# Side-chain substitutions in a minibinder against a bacterial cell division inhibitor

The target is a bacterial cell division inhibitor, with this sequence: MKIYRLESKQKLPISLDQAWEFFSNPANLKKITPPYMGFKTLSGDDKPMFAGQIIQYIVTPIAGIPTKWVTEITHVDDKHYFVDEQRFGPYSLWHHKHFFKAIPGGIEMEDIVDYKLPLGILGQMVHPILVAPKLKEIFEFRKAILTSMFGELK

The starting minibinder is: QELSHEELVMKAAEMTFMHAREKNPEEFGEDPDSEENKELFRKLYNFLKMFSAEELRKYIKKFQ

All structures and changes in binding described here come from computation, not from experiment.

## Helical contacts and the loop between helices 2 and 3

The first candidate carries p.Thr16Val in helix 1 of the binder, where threonine rests against the target's Met125. Relative to the starting design, which serves as the reference, the substitution is computed to be unfavorable. Val16 contacts target Leu122 and Val126 instead, and the binder's Phe47 loses its contact with Val126. Valine resembles threonine in size and is more hydrophobic, but it may disturb the existing packing more than it adds to it.

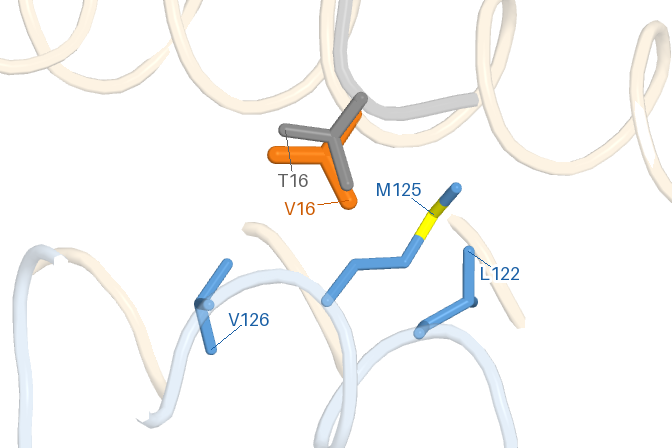
Close-up of p.Thr16Val, with the old side chain in gray, the new one in orange, and target Leu122, Met125 and Val126 in blue. Throughout, dashed lines are the polar contacts of just the one model drawn; the text follows the consensus of the predictions, so the two can differ.

In helix 3, p.Leu56Tyr replaces a binder leucine that only grazes target Leu130. This change is expected to reduce affinity. The tyrosine cannot be placed with confidence, so its contacts offer no explanation. One possibility is that the larger ring fits poorly among the binder's own helices.

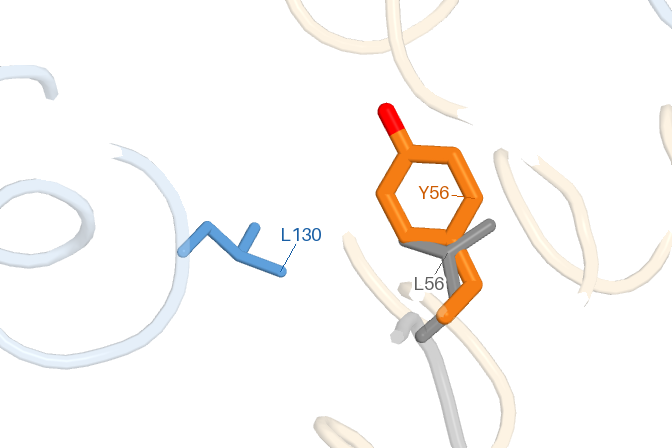
Position 56 of the binder in p.Leu56Tyr, shown with target Leu130.

The binder's Ser52, in the loop between helices 2 and 3, lightly touches target Pro61. With p.Ser52Asn, predicted affinity is essentially unchanged, and the reference stays. Asparagine brushes target Tyr36, Pro61 and Lys134 without settling against any of them, while binder Leu40 loses contact with Leu122. The position seems peripheral enough to accept either small polar residue.

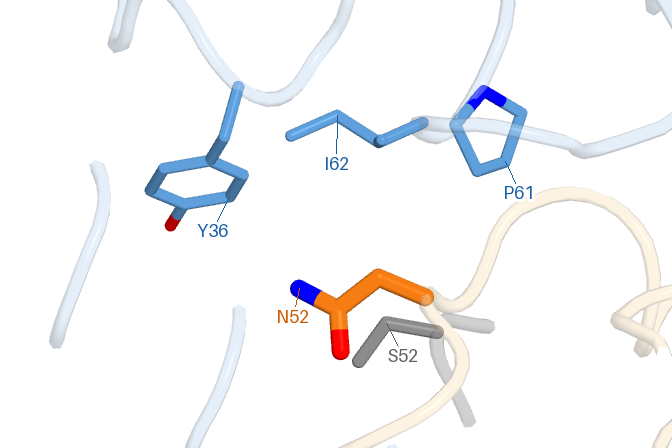
The p.Ser52Asn substitution beside target Tyr36, Pro61 and Ile62.

Next, p.Lys43Phe alters a residue in binder helix 2 that lies against Leu119, in a target loop. The result is computed to be unfavorable. Phenylalanine meets the same leucine and finds no further partner, so the contacts do not explain the loss. Lysine may suit this spot because its carbon chain can touch leucine while its charged tip stays in water.

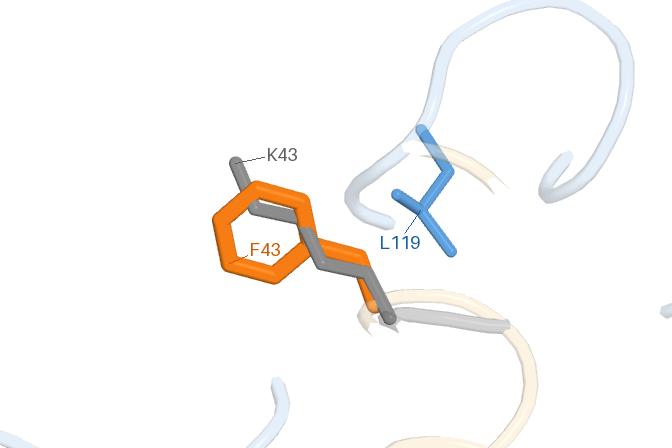
The p.Lys43Phe substitution next to target Leu119.

Back in the binder's loop, p.Phe51Tyr adds a hydroxyl to a ring that sits against target Leu130, Val131 and Lys134. The substitution is expected to enhance affinity, and this candidate becomes the reference. Tyr51 keeps the same partners. Elsewhere, binder Phe28 gains contact with target Ile121, and Phe47 picks up Leu119 as Lys43 lets go of it. The benefit may come from these adjustments, or from a ring with a polar tip suiting the boundary between hydrophobic residues and a lysine.

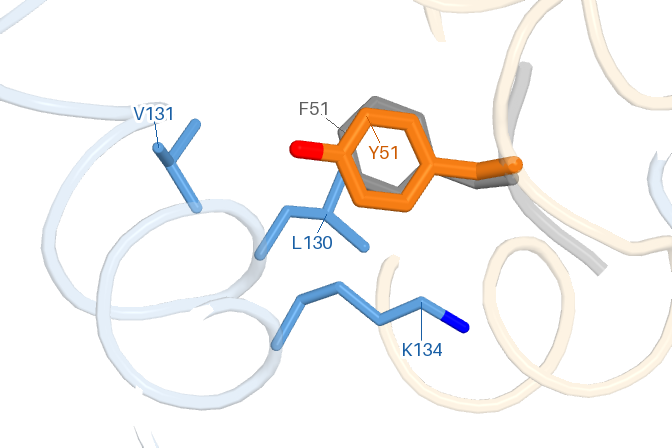
The p.Phe51Tyr substitution with target Leu130, Val131 and Lys134.

## Where helix 2 meets the target

With Tyr51 now in place, p.Leu44Trp enlarges a binder side chain that nestles against target Leu119 and Leu122. It is computed to be strongly unfavorable. Tryptophan reaches target Pro118, Leu122, Gly123 and Val126, but leaves Leu119. Contacts shift across the interface: some form, while binder Thr16 loses Met125, Phe47 loses Leu119 and His5 loses Ala63. The bulky indole probably forces a well-fitted surface to rearrange, so touching more residues need not mean a better fit.

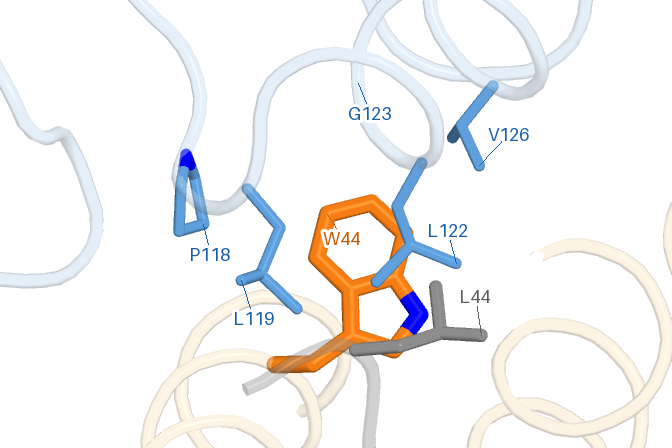
The p.Leu44Trp substitution among target Pro118, Leu119, Leu122, Gly123 and Val126.

The binder's Met50, near the end of helix 2, leans on the target loop residues Pro90 and Tyr91. Introducing p.Met50Leu is computed to be neutral, and methionine is retained. Leucine keeps Pro90 and exchanges Tyr91 for Thr67 on a target strand, while binder Tyr59 loses Val126. A different hydrophobic shape apparently serves about as well here.

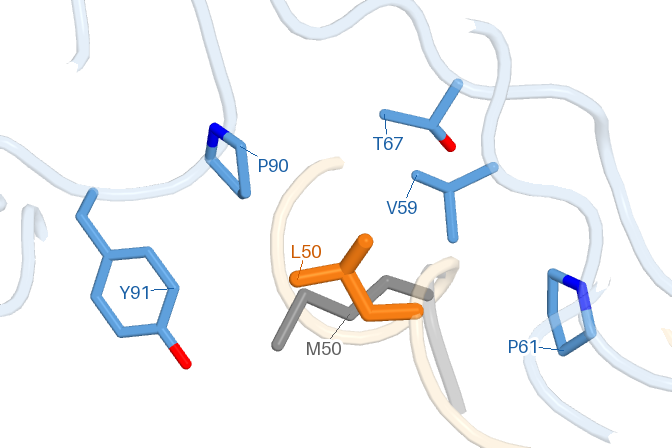
The p.Met50Leu substitution with target Val59, Pro61, Thr67, Pro90 and Tyr91.

The candidate with p.Leu48Asp puts a negative charge in helix 2, where the binder's leucine makes only glancing contact with target Val126 and Leu130. Affinity is expected to fall sharply. Aspartate retains just a faint touch on Leu130. So little lost contact suggests other causes: a carboxylate is costly to shield from water in hydrophobic surroundings, and leucine may also support the binder's own core.

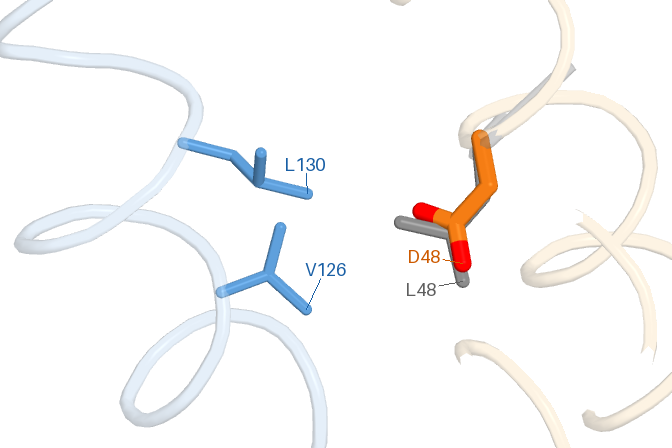
The p.Leu48Asp substitution near target Val126 and Leu130.

At binder position 50, p.Met50Phe offers a ring in place of the methionine that contacts target Pro90 and Tyr91. No appreciable change in affinity is expected, so the reference stands. Phenylalanine contacts target Val59, Thr67, Pro90 and Lys134. Binder His5 gains Ile65, while Tyr59 again loses Val126. Since methionine, leucine and phenylalanine fare alike and all touch Pro90, this site appears tolerant of varied hydrophobic side chains.

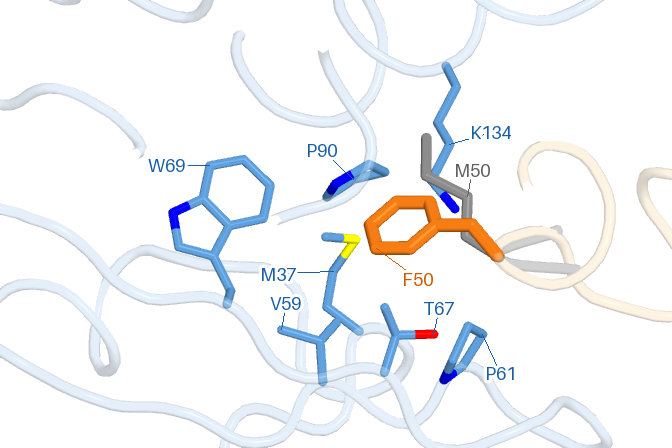
The p.Met50Phe substitution with nearby target residues, including Val59, Thr67, Pro90 and Lys134.

## Helix 3 and the loop before it

Near the binder's C-terminus, Phe63 lies against Met125 on the target's helical surface, and p.Phe63Gly removes its side chain entirely. The substitution is computed to be unfavorable. Glycine makes no stable contact with the target. The likely cost is the loss of favorable packing between an aromatic ring and methionine, and glycine may also loosen the end of the helix.

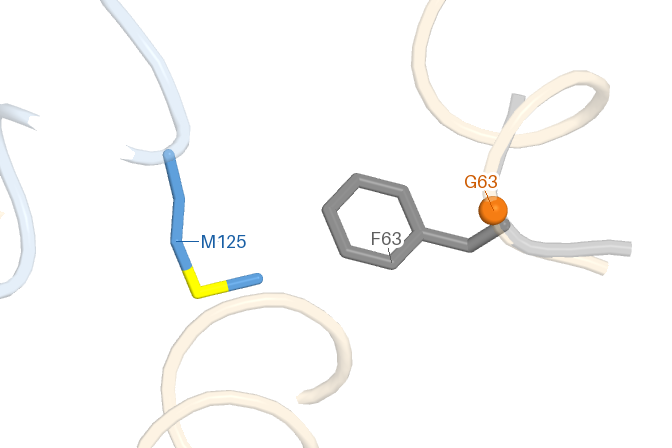
The p.Phe63Gly substitution beside target Met125.

With p.Phe63Ser, a small polar side chain replaces the same ring against target Met125. This candidate is expected to have reduced affinity as well. Serine only skims target Ile129. Although binder Lys43 regains Leu119, Phe28 loses Ile121, and Leu40 loses both Leu119 and Leu122. Serine seems too short to stand in for the ring, and the effects appear to spread beyond its own site.

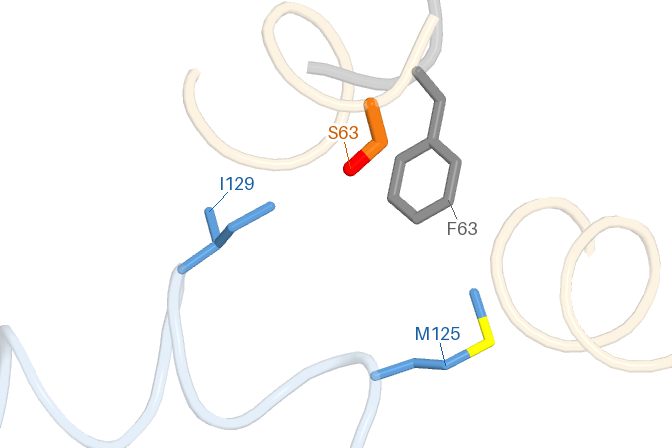
The p.Phe63Ser substitution with target Met125 and Ile129.

A long, charged side chain takes the place of the Met125-contacting phenylalanine in p.Phe63Lys. The computed effect is again unfavorable. Lysine does settle against target Ile129, and binder Lys43 regains Leu119, but His5 loses Gly64, Phe28 loses Ile121 and Leu40 loses Leu119. Glycine, serine and lysine all give up Met125, which suggests that this contact matters and that length alone cannot supply it.

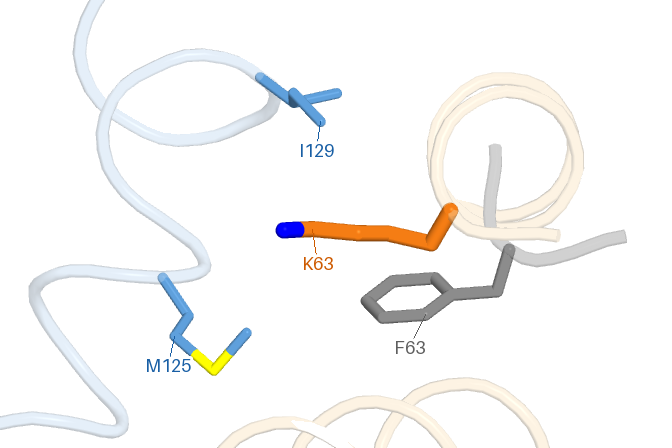
The p.Phe63Lys substitution with target Met125 and Ile129.

Earlier in helix 3, the binder's Glu55 rests against target Lys134 and forms a salt bridge with it, while also lying near the like-charged Glu137. Replacing it through p.Glu55Tyr is expected to reduce affinity. Tyrosine contacts target Leu130 and Lys134 and hydrogen-bonds to their backbone. Binder His5 gains Ile65, and Tyr59 loses Val126. The new interactions apparently do not repay the loss of the salt bridge, even with the possible repulsion from Glu137 removed.

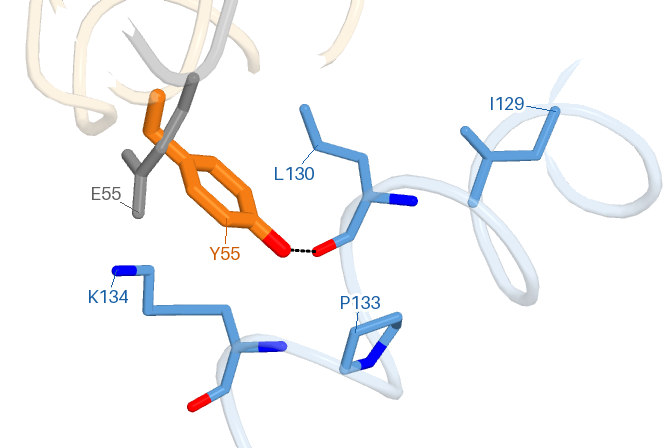
The p.Glu55Tyr substitution with target Ile129, Leu130, Pro133 and Lys134.

One helical turn along, p.Tyr59Arg changes a binder residue whose ring lies across target Val126, Ile129 and Leu130. This substitution is computed to be highly unfavorable. Arginine retains those partners, adds Met125 and hydrogen-bonds to that residue's backbone. The contacts alone therefore look no poorer. A plausible explanation is that a flexible, charged chain covers this hydrophobic patch less well than a flat ring and pays a penalty for leaving water.

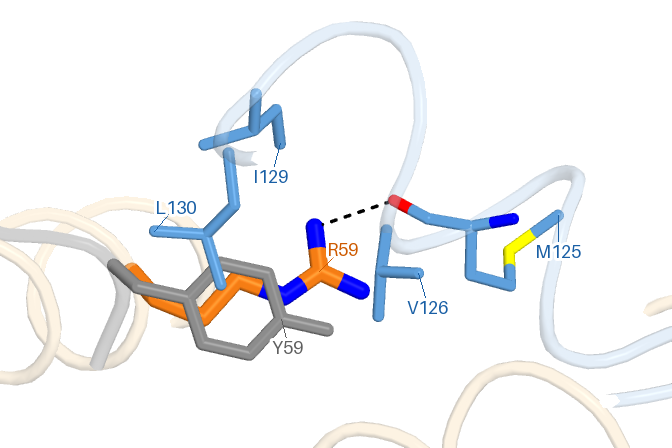
The p.Tyr59Arg substitution against target Met125, Val126, Ile129 and Leu130.

In the preceding loop, p.Tyr51Val shortens the binder residue that spans target Leu130, Val131 and Lys134. A reduction in affinity is expected, so tyrosine stays. Valine reaches only Leu130, and neighboring binder Met50 loses target Tyr91. Phenylalanine and tyrosine both extend across this site, suggesting that the reach of an aromatic ring matters beyond hydrophobicity alone.

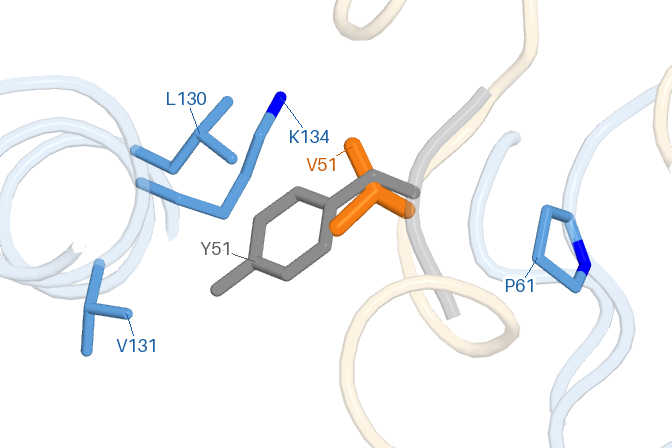
The p.Tyr51Val substitution with target Pro61, Leu130, Val131 and Lys134.

The candidate carrying p.Glu55Ile swaps the binder's salt-bridge partner for target Lys134 for a branched hydrocarbon. The exchange is computed to be unfavorable. Isoleucine makes only slight contact with target Leu130, and binder Tyr59 once more loses Val126. Both uncharged replacements fall short of glutamate, which supports the inference that the charge pair is valuable, though the shared loss at Tyr59 may contribute.

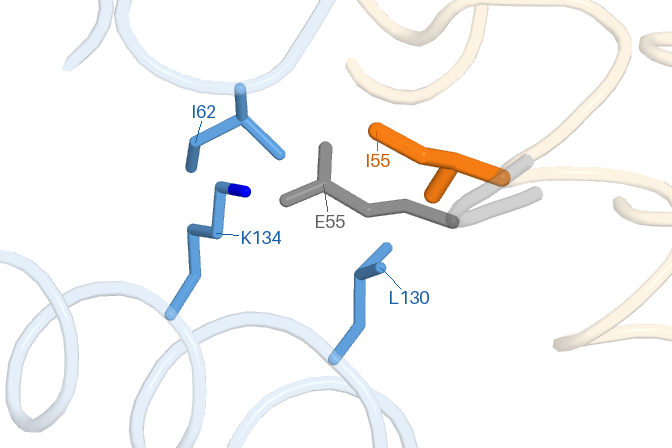
The p.Glu55Ile substitution with target Ile62, Leu130 and Lys134.

## Helices 1 and 2 along the target's Leu117 to Val131 stretch

In binder helix 1, p.Ala20Val enlarges a small residue that, in the current reference, only just reaches target Leu122 and Met125. The change is computed to be favorable, and the candidate, with both Val20 and Tyr51, becomes the reference. Valine sits firmly against target Ile121 and Leu122, with no contacts gained or lost elsewhere. Its extra methyl groups probably fill space that alanine leaves open, without displacing the neighbors.

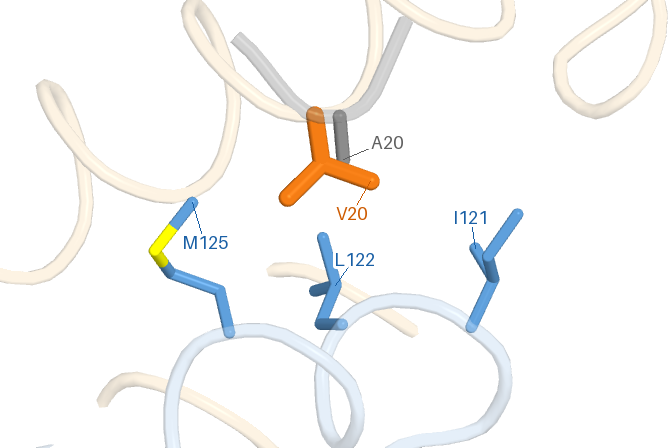
The p.Ala20Val substitution with target Ile121, Leu122 and Met125.

Phe47, in binder helix 2, occupies a site lined by target Pro90, Tyr91, Leu117, Pro118, Leu119, Val126 and Val131. Against the new reference, p.Phe47His is expected to reduce affinity. Histidine holds on to Leu119 alone, and binder Tyr59 loses Val126. The smaller, more polar ring seems a poor match for such a broad hydrophobic lining.

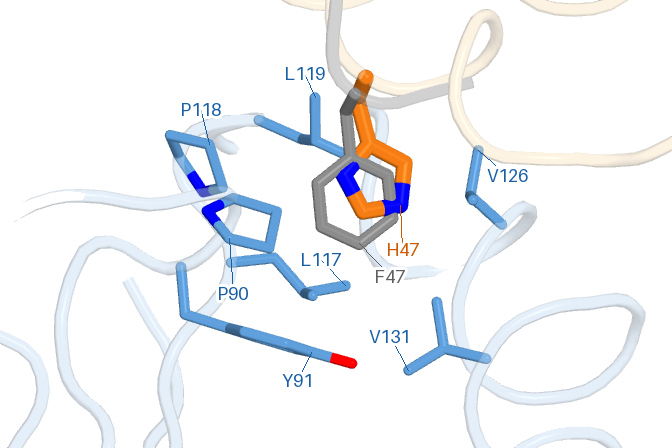
The p.Phe47His substitution amid target Pro90, Tyr91, Leu117, Pro118, Leu119, Val126 and Val131.

With p.Phe47Leu, an aliphatic side chain replaces the ring that links the target's Pro90 and Leu117 loops with its Val126 and Val131. This substitution is also computed to be unfavorable. Leucine comes near most of the same residues but touches them only loosely. Binder Lys43 gains Pro118, while His5 loses Ala63 and Tyr59 loses Val126. Taken with the histidine result, this suggests that the site needs both the size and the hydrophobicity of phenylalanine.

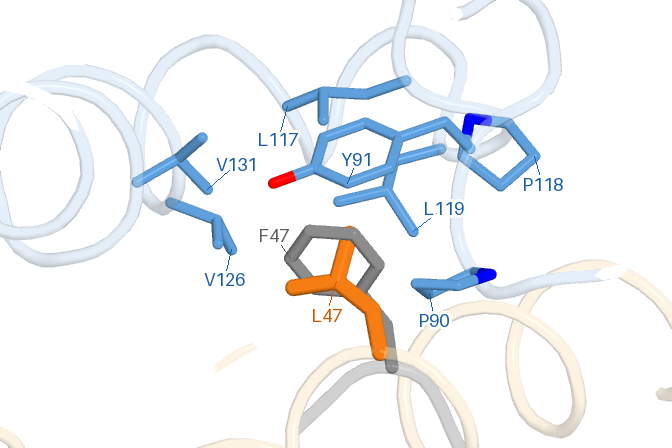
The p.Phe47Leu substitution amid target Pro90, Tyr91, Leu117, Pro118, Leu119, Val126 and Val131.

## The interface as a whole

The best design carries p.Ala20Val/p.Phe51Tyr. Together these substitutions are expected to enhance affinity greatly over the starting design, and the interface is predicted with confidence.

Its sequence is: QELSHEELVMKAAEMTFMHVREKNPEEFGEDPDSEENKELFRKLYNFLKMYSAEELRKYIKKFQ

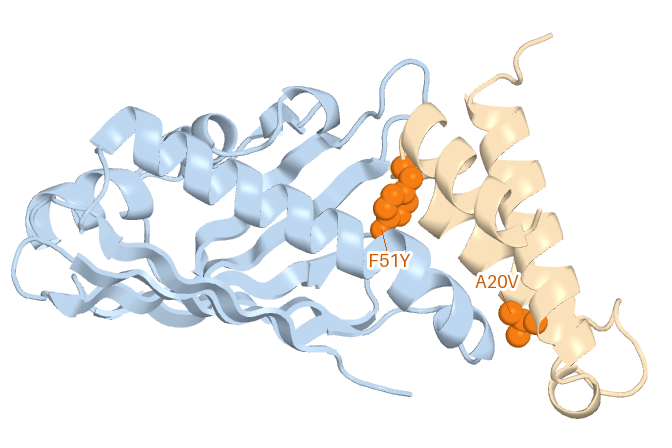
The whole final complex, with the target in pale blue, the binder in pale orange, and the side chains that differ from the start as orange spheres.

The predictions favor a binder that closely covers the target's hydrophobic stretch from Leu117 to Val131, along with Pro90 and Tyr91. Aromatic residues appear to carry much of this interface: binder Phe47 between the target's loops and helical surface, Tyr51 against Leu130 and Lys134, Tyr59 across Val126, Ile129 and Leu130, and Phe63 on Met125. Smaller aliphatic residues complete the fit, with binder Val20 against Ile121 and Leu122, and Leu44 against Leu119 and Leu122. At the edge, binder Glu55 is preferred as a charged partner for target Lys134.

Binder position 50 accepts methionine, leucine or phenylalanine, and position 52 takes serine or asparagine. Thr16, Lys43, Leu48 and Leu56 each fare better than the one alternative tried, so a light contact is no guarantee that a position is free to change. The predictions argue most strongly against charge at binder positions 48 and 59 and against tryptophan's bulk at 44. They also disfavor shrinking the aromatic residues or giving up the salt bridge. Added hydrophobicity looks most useful where it fills a gap and leaves the surrounding contacts intact.